Engineer: How does an antibody grip a largely helical surface where greasy side chains lie among lysines and glutamates, whose charges are costly to bury? The target is a glycosyltransferase family 2 protein from Clostridia.

Target sequence: MEYVISIIIPVYNAASCILKAFKSLEAQTIGFENLKIIAVDDCSIDNSYEIIQKYAELYNNVVVMQTKENTKSASAPRNLALSKVDTKYIMFLDSDDYYEPDACKQLYEAIEKNDVDIVTGYYREISSDDFSIINERAPSCQLSDKRKEYHFPQDYGIMHEVRQIFWCKIYKT

Starting antibody Fv: VH: QVQLQESGPGLVAPSQSLSITCTVSGFSLRPAYINWVRQPPGKGLEWLGMIILDIITSYNSALKSRLSISKDNSKSQVFLKMNSLHTDDTARYYCAREQALSLLYWGQGTTVTVSS VL: DIVLTQSPASLSASVGETVTITCRASGNVERLVAWYQQKQGKSPQLLVYYASYLADGVPSRFSGSGSGTQYSLKINSLQPDDFGSYYCQHHDFLLNTFGGGTKLEIK

A model of the two together, with the target as the first chain:
């Protein structure tokens, strides 16, 4: 069974919203079965861990992990999930967010066609003036000196130029 | 072929309880998201509630105290129970399978009349 | 809880005309809006999901649009078979709500 994209979902106290994220992955036009879903619970105190465990019992493409203690950020759960990635591409999905039905397919086709390391479905190219605005985000977003970003003309949301987020992006591993 | 079929009592007296069964075929019930919707005569659609996985139910807030949704995966059946019936609960009752946060597959519905 | 207000409540139009039905949400519903058609005596049928995606088998003369709190269903080149009622719906993880409906009558 070969998956196309690993979807990394950090989970903390997301019992009220995590199934919305999962439902959106089930609706992906690339095919749910082509996604490897890695959900990492960061020691939630609500029913989040039970919910993602029950979900994983239904589907062999869903992997559930748990950090040893709450880490107060999404970085540690994301890093733990990377140990289970065996796909060419990764995407990050926040547990309180969702993908539109074509998101994975369009990003996958764009990254395959354009020979780039990162594709975003939202972010317009930042001018040279704006590089100073994303300095704290740039280290986490930049992969090489030859990094290229492709932005869909469709706007999934309005982003402030000083706020960079990883949602709706695909990364070459 | 995806199918859902509602079966209910037809006529029920006020203050009694309503029980409706949704029997599904053409898909596995366990992973499915089943919603209940009703439509009073000549009126619009009203969502009643849903069941997700074996452990999550959610209900219309105005009706929550009177509703219970459960399922039996081995029988491919979902159950709606409504207590303390009023004549205003007269409606056609539907079960529907959710896909992509929308109700893609509907049963034909069953009419329940609440009358003395 | 989100409240959806549809307008108009009823509408008469001729075959070949273009009509637009609107759905206003009481808060931002993040494009999680679906549209349904219900013909007399039949179950509802999905037309549009995620605000703008056509369900399989729905003619391209139907289109959905919108963002935030305002959404629309447009029917181009109205056909006799388009007669019926139309409902918008907001669905998130735990809650569903329907608009009040729009009855479309063909002149």
């Amino acid at each position: 069974m070969e998956y196309v994209i690993s979807i990394i979902i950090p989970v903390y106290n997301a019992a009220s919203c995590i199934l919305k994220a999962f439902k959106s992955l089930e609706a992906q036009t690339i095919g749910f079965e082509n996604l490897k879903i890695i959900a990492v619970d960061d020691c939630s105190i609500d029913n989040s861990y039970e919910i993602i465990q029950k979900y994983a019992e239904l589907y062999n493409n869903v992997v559930v992990m748990q950090t040893k203690e709450n880490t107060k950020s999404a970085s540690a759960p994301r890093n733990l999930a990377l140990s289970k990635v065996d796909t060419k591409y990764i995407m990050f999905l926040d547990s309180d967010d969702y993908y539109e039905p074509d998101a994975c397919k369009q990003l996958y086709e764009a990254i395959e066609k354009n020979d780039v390391d990162i594709v975003t479905g939202y972010y317009r190219e930042i001018s040279s003036d704006d590089f100073s605005i994303i300095n704290e985000r740039a280290p986490s977003c930049q992969l090489s000196d030859k990094r290229k970003e492709y932005h869909f003309p469709q706007d999934y949301g309005i982003m402030h130029e000083v706020r960079q987020i990883f949602w709706c992006k695909i990364y070459k591993t | 072929q995806v199918q859902l079929q509602e079966s209910g009592p037809g006529l029920v007296a006020p203050s009694q309880s309503l029980s409706i069964t949704c029997t599904v075929s053409g898909f596995s019930l366990r992973p499915a998201y089943i919603n209940w919707v009703r439509q009073p005569p000549g009126k619009g659609l009203e969502w009643l509630g849903m069941i997700i996985l074996d452990i999550i139910t959610s209900y219309n807030s105005a009706l929550k105290s009177r509703l219970s949704i459960s399922k039996d995966n081995s029988k491919s059946q979902v159950f709606l129970k409504m207590n303390s019936l009023h004549t205003d609960d007269t409606a056609r009752y539907y079960c529907a399978r959710e896909q992509a946060l929308s109700l893609l597959y509907w049963g034909q519905g069953t009419t329940v009349t609440v009358s003395s | 809880d989100i409240v959806l207000t549809q307008s108009p409540a009823s509408l008469s139009a001729s075959v070949g005309e273009t009509v637009t039905i609107t759905c206003r949400a009481s808060g931002n519903v993040e494009r999680l809006v679906a549209w349904y058609q219900q013909k007399q005596g039949k179950s509802p049928q999905l037309l549009v999901y995620y605000a703008s995606y056509l369900a399989d088998g729905v003619p391209s003369r139907f289109s959905g649009s919108g963002s935030g709190t305002q959404y629309s269903l447009k029917i181009n080149s109205l056909q006799p078979d388009d007669f019926g009622s139309y409902y918008c719906q907001h669905h998130d993880f735990l809650l569903n709500t329907f608009g009040g409906g729009t009855k479309l009558e063909i002149k």

Analyst: Every structure here is a computed model, and every binding outcome is predicted from those models, not measured. HC and LC mark the binder's heavy and light chains, each numbered sequentially.

Engineer: What does HC Tyr33 to Leu do in CDR-H1?

Analyst: Computed binding goes down. The tyrosine lies against target Lys23 and Glu26 and hydrogen-bonds to the glutamate. Leucine keeps only the lysine contact, and the binder moves. This charged spot probably suits a ring with a polar tip.

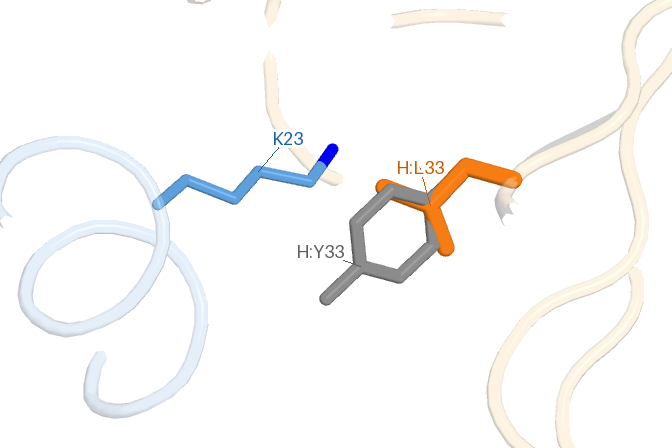
HC Tyr33 to Leu near target Lys23, with the old binder overlaid on the new pose, the old side chain gray, the new orange and the target blue. Only one of the repeated predictions is pictured each time, with dashes for its possible hydrogen bonds; some don't hold up in repeat predictions, and the text doesn't count them.

Engineer: And HC Ala100 to Pro, in CDR-H3?

Analyst: It is predicted to be advantageous, and this mutant becomes the parent sequence. Alanine only grazes target Ala27, whereas proline rests against Glu26 and Ala27. The binder also resettles and trades several other contacts, so the benefit need not come from that local fit.

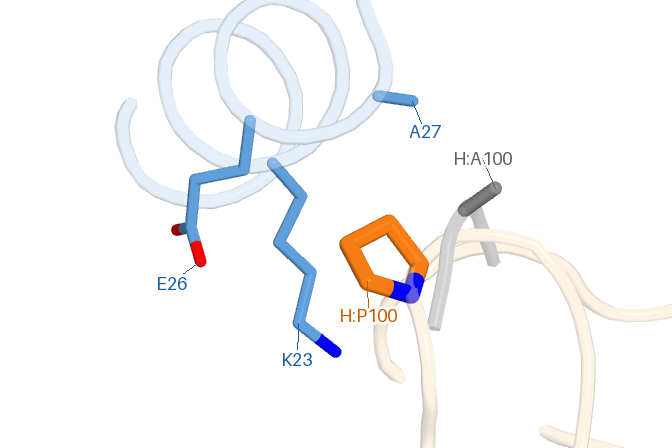
HC Ala100 to Pro beside target Lys23, Glu26 and Ala27.

Engineer: What about HC Ile52 to Val, in CDR-H2?

Analyst: It is predicted to be tolerated, without gain, so isoleucine stays. The shorter valine nearly loses touch with target Leu19, suggesting that this particular contact contributes little.

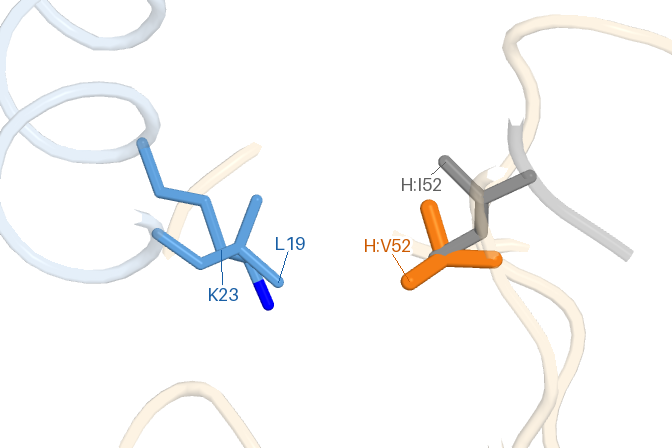
HC Ile52 to Val beside target Leu19 and Lys23.

Engineer: How does HC Pro31 to Arg fare in CDR-H1?

Analyst: Computed binding goes up, and arginine joins the parent sequence. Proline leans on target Leu58, while arginine hydrogen-bonds to that residue's backbone and lies along Tyr59. Its reach and hydrogen-bond donors plausibly outweigh losses elsewhere, including a salt bridge from HC Arg30 to target Glu57.

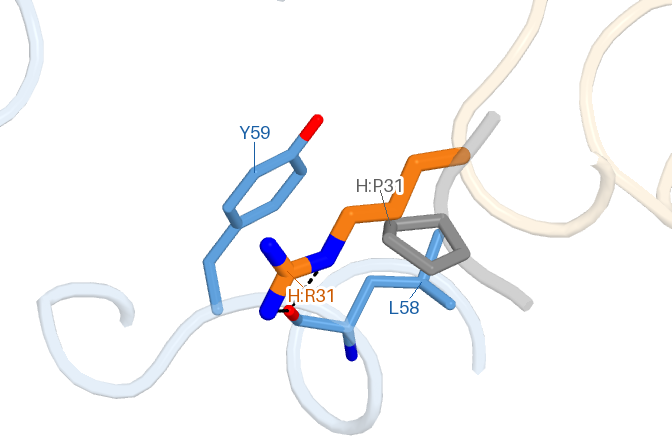
HC Pro31 to Arg beside target Leu58 and Tyr59.

Engineer: Suppose we change HC Pro100 to Lys?

Analyst: The score is about level, and proline remains. Lysine gives up the close fit against target Glu26 and Ala27, while in the adjusted pose HC Leu101 meets target Lys23. Proline's contacts therefore seem replaceable.

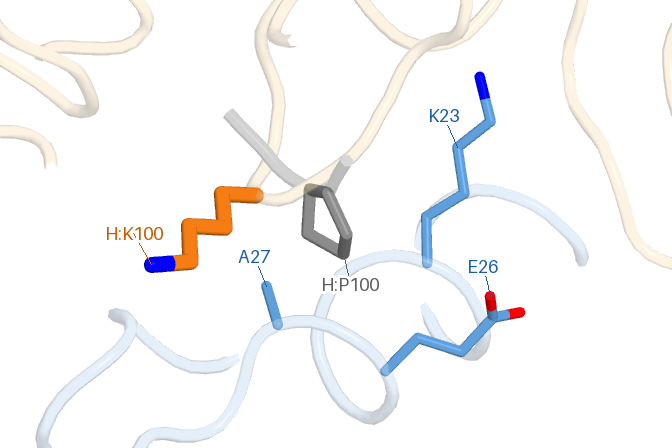
HC Pro100 to Lys beside target Lys23, Glu26 and Ala27.

Engineer: What happens with LC Phe93 to Asp, in CDR-L3?

Analyst: This mutant is predicted to bind far more weakly. The ring nestles among target Lys20, Lys23, Ser24 and Tyr98. Aspartate keeps the backbone hydrogen bond to Lys23, touches Cys17 and bonds to the Lys20 backbone, but loses most of the ring's contacts as the binder moves. Lysines have long hydrocarbon stems, and a nonpolar partner probably suits those better than a short, charged one.

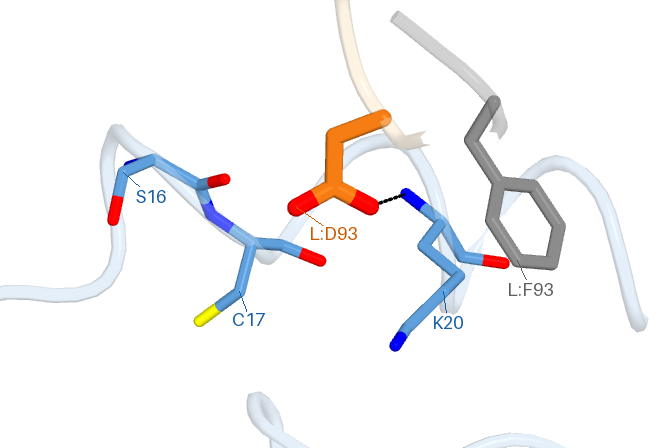
LC Phe93 to Asp near target Ser16, Cys17 and Lys20, with the old binder overlaid on the new pose.

Engineer: And LC Tyr50 to Met, in CDR-L2?

Analyst: It is inferior by the score. Tyrosine covers target Glu100 and Pro101 and hydrogen-bonds to Glu100 and Arg124. Methionine touches target Tyr98 and Pro101 in an altered pose but makes neither bond. A new salt bridge from LC Arg31 to target Glu100 apparently cannot compensate.

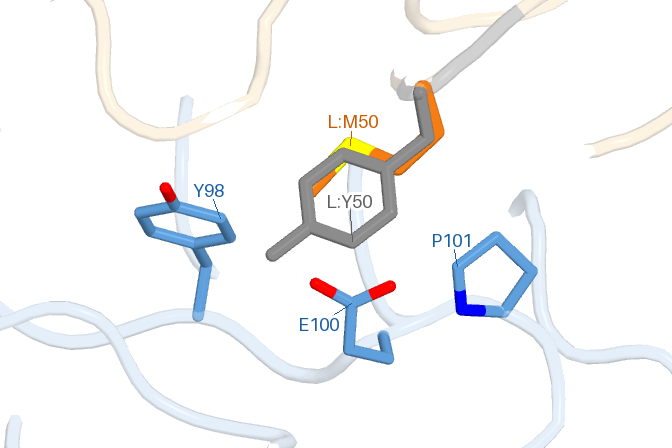
LC Tyr50 to Met near target Tyr98, Glu100 and Pro101, with the old binder overlaid on the new pose.

Engineer: What does HC Arg31 to Gly give?

Analyst: It is predicted to be damaging. Without a side chain, the bond to the target Leu58 backbone disappears and Tyr59 is scarcely reached. HC Ile55 also leaves target Leu19 and Ile51, so arginine may help hold the neighboring loop in place.

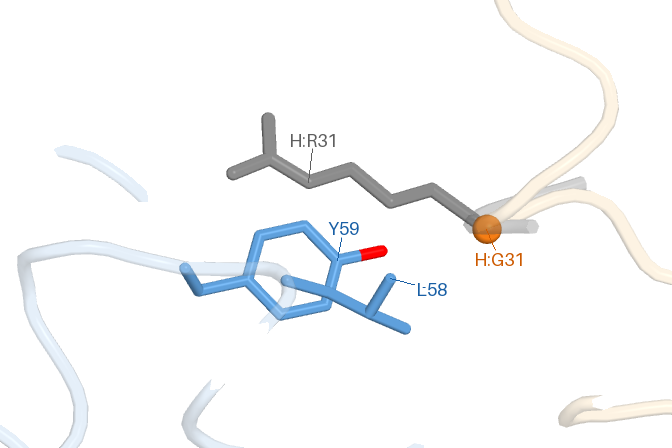
HC Arg31 to Gly beside target Leu58 and Tyr59.

Engineer: How about LC Phe93 to Leu?

Analyst: Computed binding holds about steady, and phenylalanine stays. Leucine lets go of target Ser24 and Tyr98 but still lies against Lys20 and Lys23, with the backbone hydrogen bond intact. Set beside the aspartate result, this suggests that nonpolar bulk matters more than aromaticity.

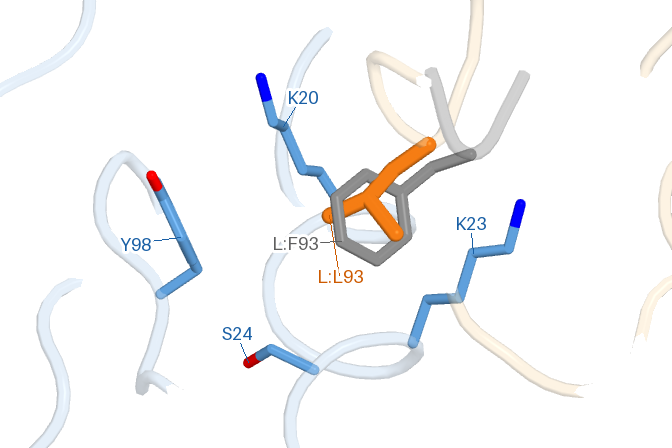
LC Phe93 to Leu among target Lys20, Lys23, Ser24 and Tyr98.

Engineer: What if HC Arg31 to Gly comes with LC Leu95 to Pro?

Analyst: The pair is predicted to bind more weakly. Glycine again loses the hold on target Leu58 and Tyr59, and the repositioned LC Phe93 loses its backbone bond to target Lys23. Neither residue at LC 95, in CDR-L3, contacts the target consistently. Glycine is already unfavorable alone, so proline's share is unclear.

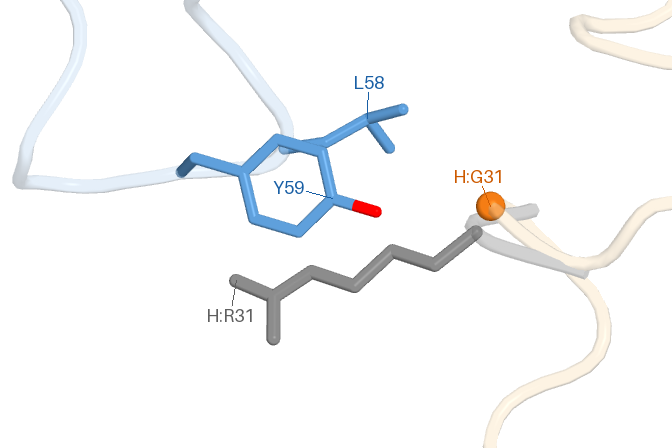
HC Arg31 to Gly in the double mutant, beside target Leu58 and Tyr59.

Engineer: And HC Glu98 to Asn, in CDR-H3?

Analyst: Computed binding goes down sharply. Glutamate forms a salt bridge with target Lys23, which the shorter, neutral asparagine hardly reaches. With HC Tyr33 and LC Phe93 crowding that lysine, it probably needs a countercharge.

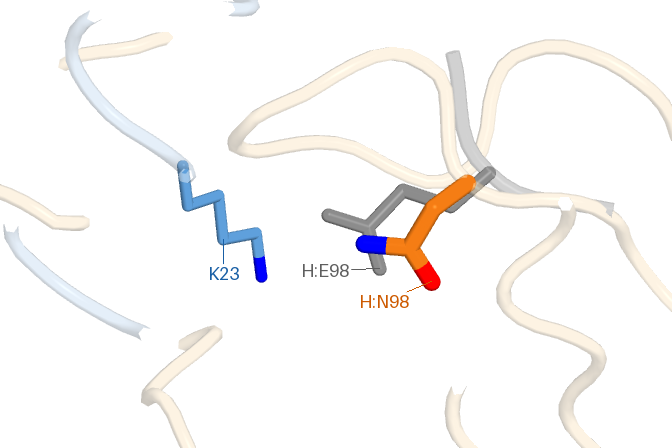
HC Glu98 to Asn beside target Lys23.

Engineer: In the same loop, what about HC Leu101 to Ala?

Analyst: It is predicted to be tolerated, though it is not carried forward. Leucine touches target Ala27 and Pro101, while alanine has no lasting contact. LC Phe93 also slides from target Lys23 toward Leu19. The contacts do not explain why these losses cost so little.

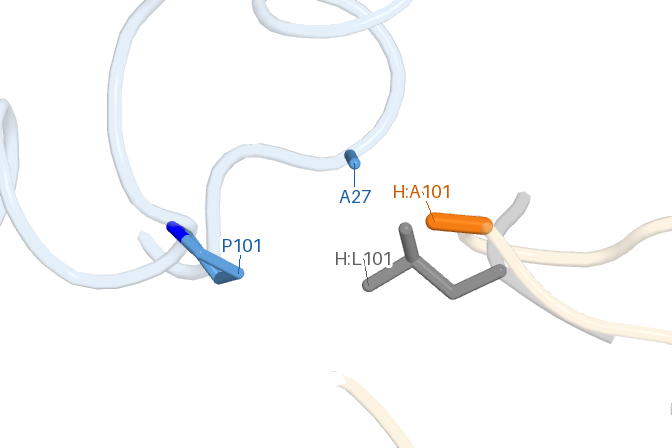
HC Leu101 to Ala beside target Ala27 and Pro101.

Engineer: What follows from LC Asp92 to Asn, in CDR-L3?

Analyst: The score hardly changes, and aspartate stays. Its salt bridge to target Lys20 is lost in the mutant, so this charge pair seems dispensable, unlike the one at Lys23.

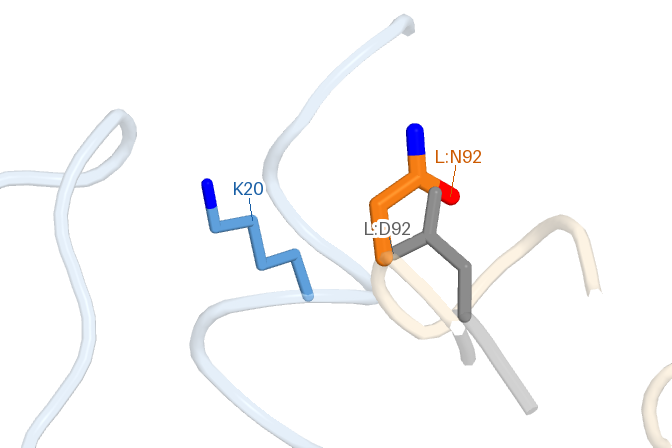
LC Asp92 to Asn beside target Lys20.

Engineer: And nearby, LC Leu94 to Met?

Analyst: It is predicted to be neutral, leaving the parent sequence unchanged. Leucine only skims target Ser16, Leu19 and Lys20, and methionine merely brushes Leu19. Neither engages the surface closely.

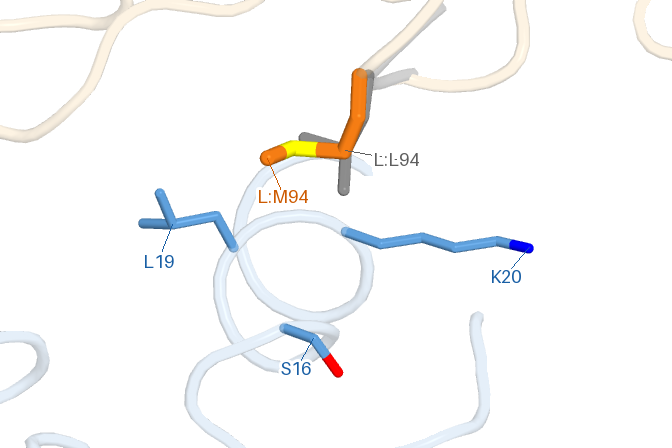
LC Leu94 to Met beside target Ser16, Leu19 and Lys20.

Engineer: How does HC Pro100 to Asn do together with LC Leu94 to Phe?

Analyst: This mutant is predicted to bind more tightly, and both substitutions enter the parent sequence. Phenylalanine settles onto target Leu19 and Lys20, which leucine only skims, while asparagine loosens contact with target Glu26 and Ala27. The broad ring is a plausible source of the gain, but the binder also moves, and neither substitution appears alone.

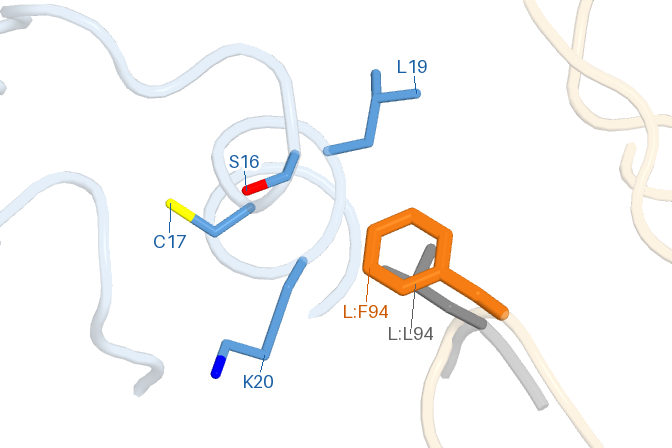
LC Leu94 to Phe beside target Ser16, Cys17, Leu19 and Lys20.

Engineer: What about HC Glu98 to Tyr with HC Leu101 to Lys?

Analyst: It is far inferior by the score. In the parent sequence both positions meet target Lys23, through a salt bridge and a nonpolar contact respectively. The mutant cannot be placed reliably, so its contacts are unknown. Removing an acid while adding a positive charge near that lysine could be responsible, though the effects cannot be separated.

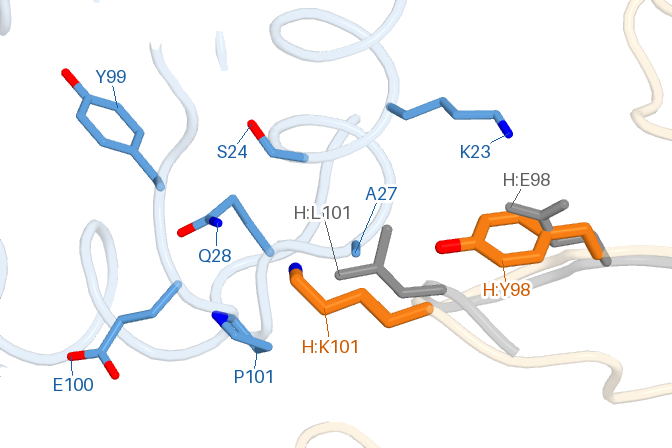
HC Glu98 to Tyr and HC Leu101 to Lys, overlaid on the parent's pose near target Lys23, Ala27 and Pro101.

Engineer: And HC Tyr33 to Lys with LC Phe93 to Leu?

Analyst: The combination is predicted to be severely damaging, and its modeled arrangement is too uncertain to read. Both original rings flank target Lys23, and the tyrosine bonds to Glu26. Leucine alone is tolerated in an earlier parent, so suspicion falls on the new lysine, perhaps repelled by target Lys23, but no mutant isolates it.

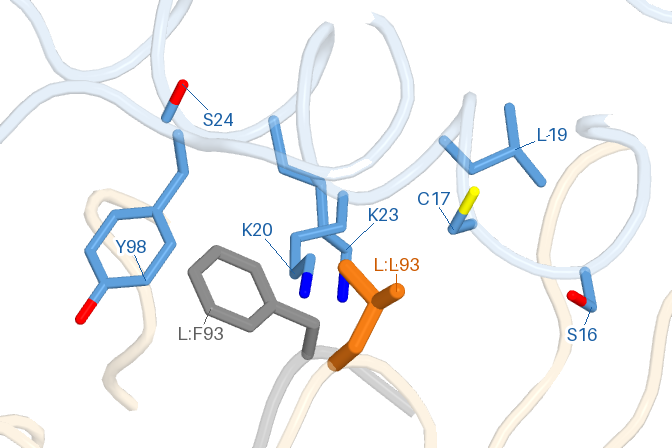
LC Phe93 to Leu, overlaid on the parent's pose near target Lys20, Lys23 and Tyr98.

Engineer: Which design comes out best overall?

Analyst: The one carrying HC Pro31 to Arg, HC Ala100 to Asn and LC Leu94 to Phe. It is far superior to the start by the score, and its interface is modeled with confidence.

Final sequence: VH: QVQLQESGPGLVAPSQSLSITCTVSGFSLRRAYINWVRQPPGKGLEWLGMIILDIITSYNSALKSRLSISKDNSKSQVFLKMNSLHTDDTARYYCAREQNLSLLYWGQGTTVTVSS VL: DIVLTQSPASLSASVGETVTITCRASGNVERLVAWYQQKQGKSPQLLVYYASYLADGVPSRFSGSGSGTQYSLKINSLQPDDFGSYYCQHHDFFLNTFGGGTKLEIK

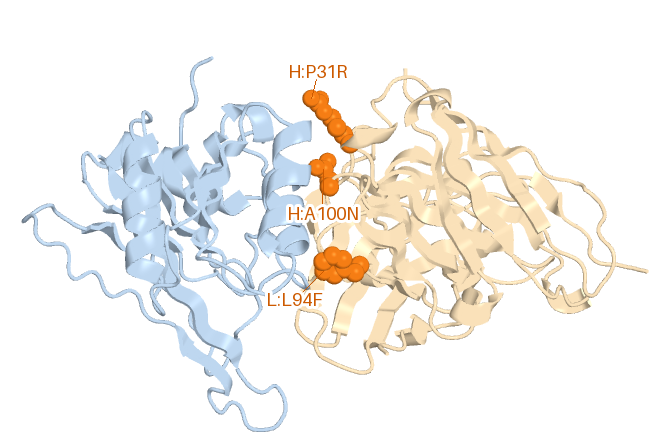
The whole final complex, with the target pale blue, the binder pale orange and side chains that differ from the start as orange spheres.

Engineer: So what does this target want from a binder?

Analyst: The predictions favor surrounding target Lys23 with an acid at HC 98, a tyrosine at HC 33 that also bonds to target Glu26, and a bulky nonpolar residue at LC 93. Farther out, they favor arginine at HC 31 reaching the target Leu58 backbone, and tyrosine at LC 50 beside target Glu100. Phenylalanine at LC 94, over target Leu19 and Lys20, is supported only together with asparagine at HC 100.

HC 52, HC 100, HC 101 and LC 92 appear to allow some variation. The predictions argue against removing the acid at HC 98, putting aspartate at LC 93, reducing HC 31 to glycine, or swapping either key tyrosine for a purely nonpolar side chain. More tentatively, they disfavor added positive charge beside target Lys23.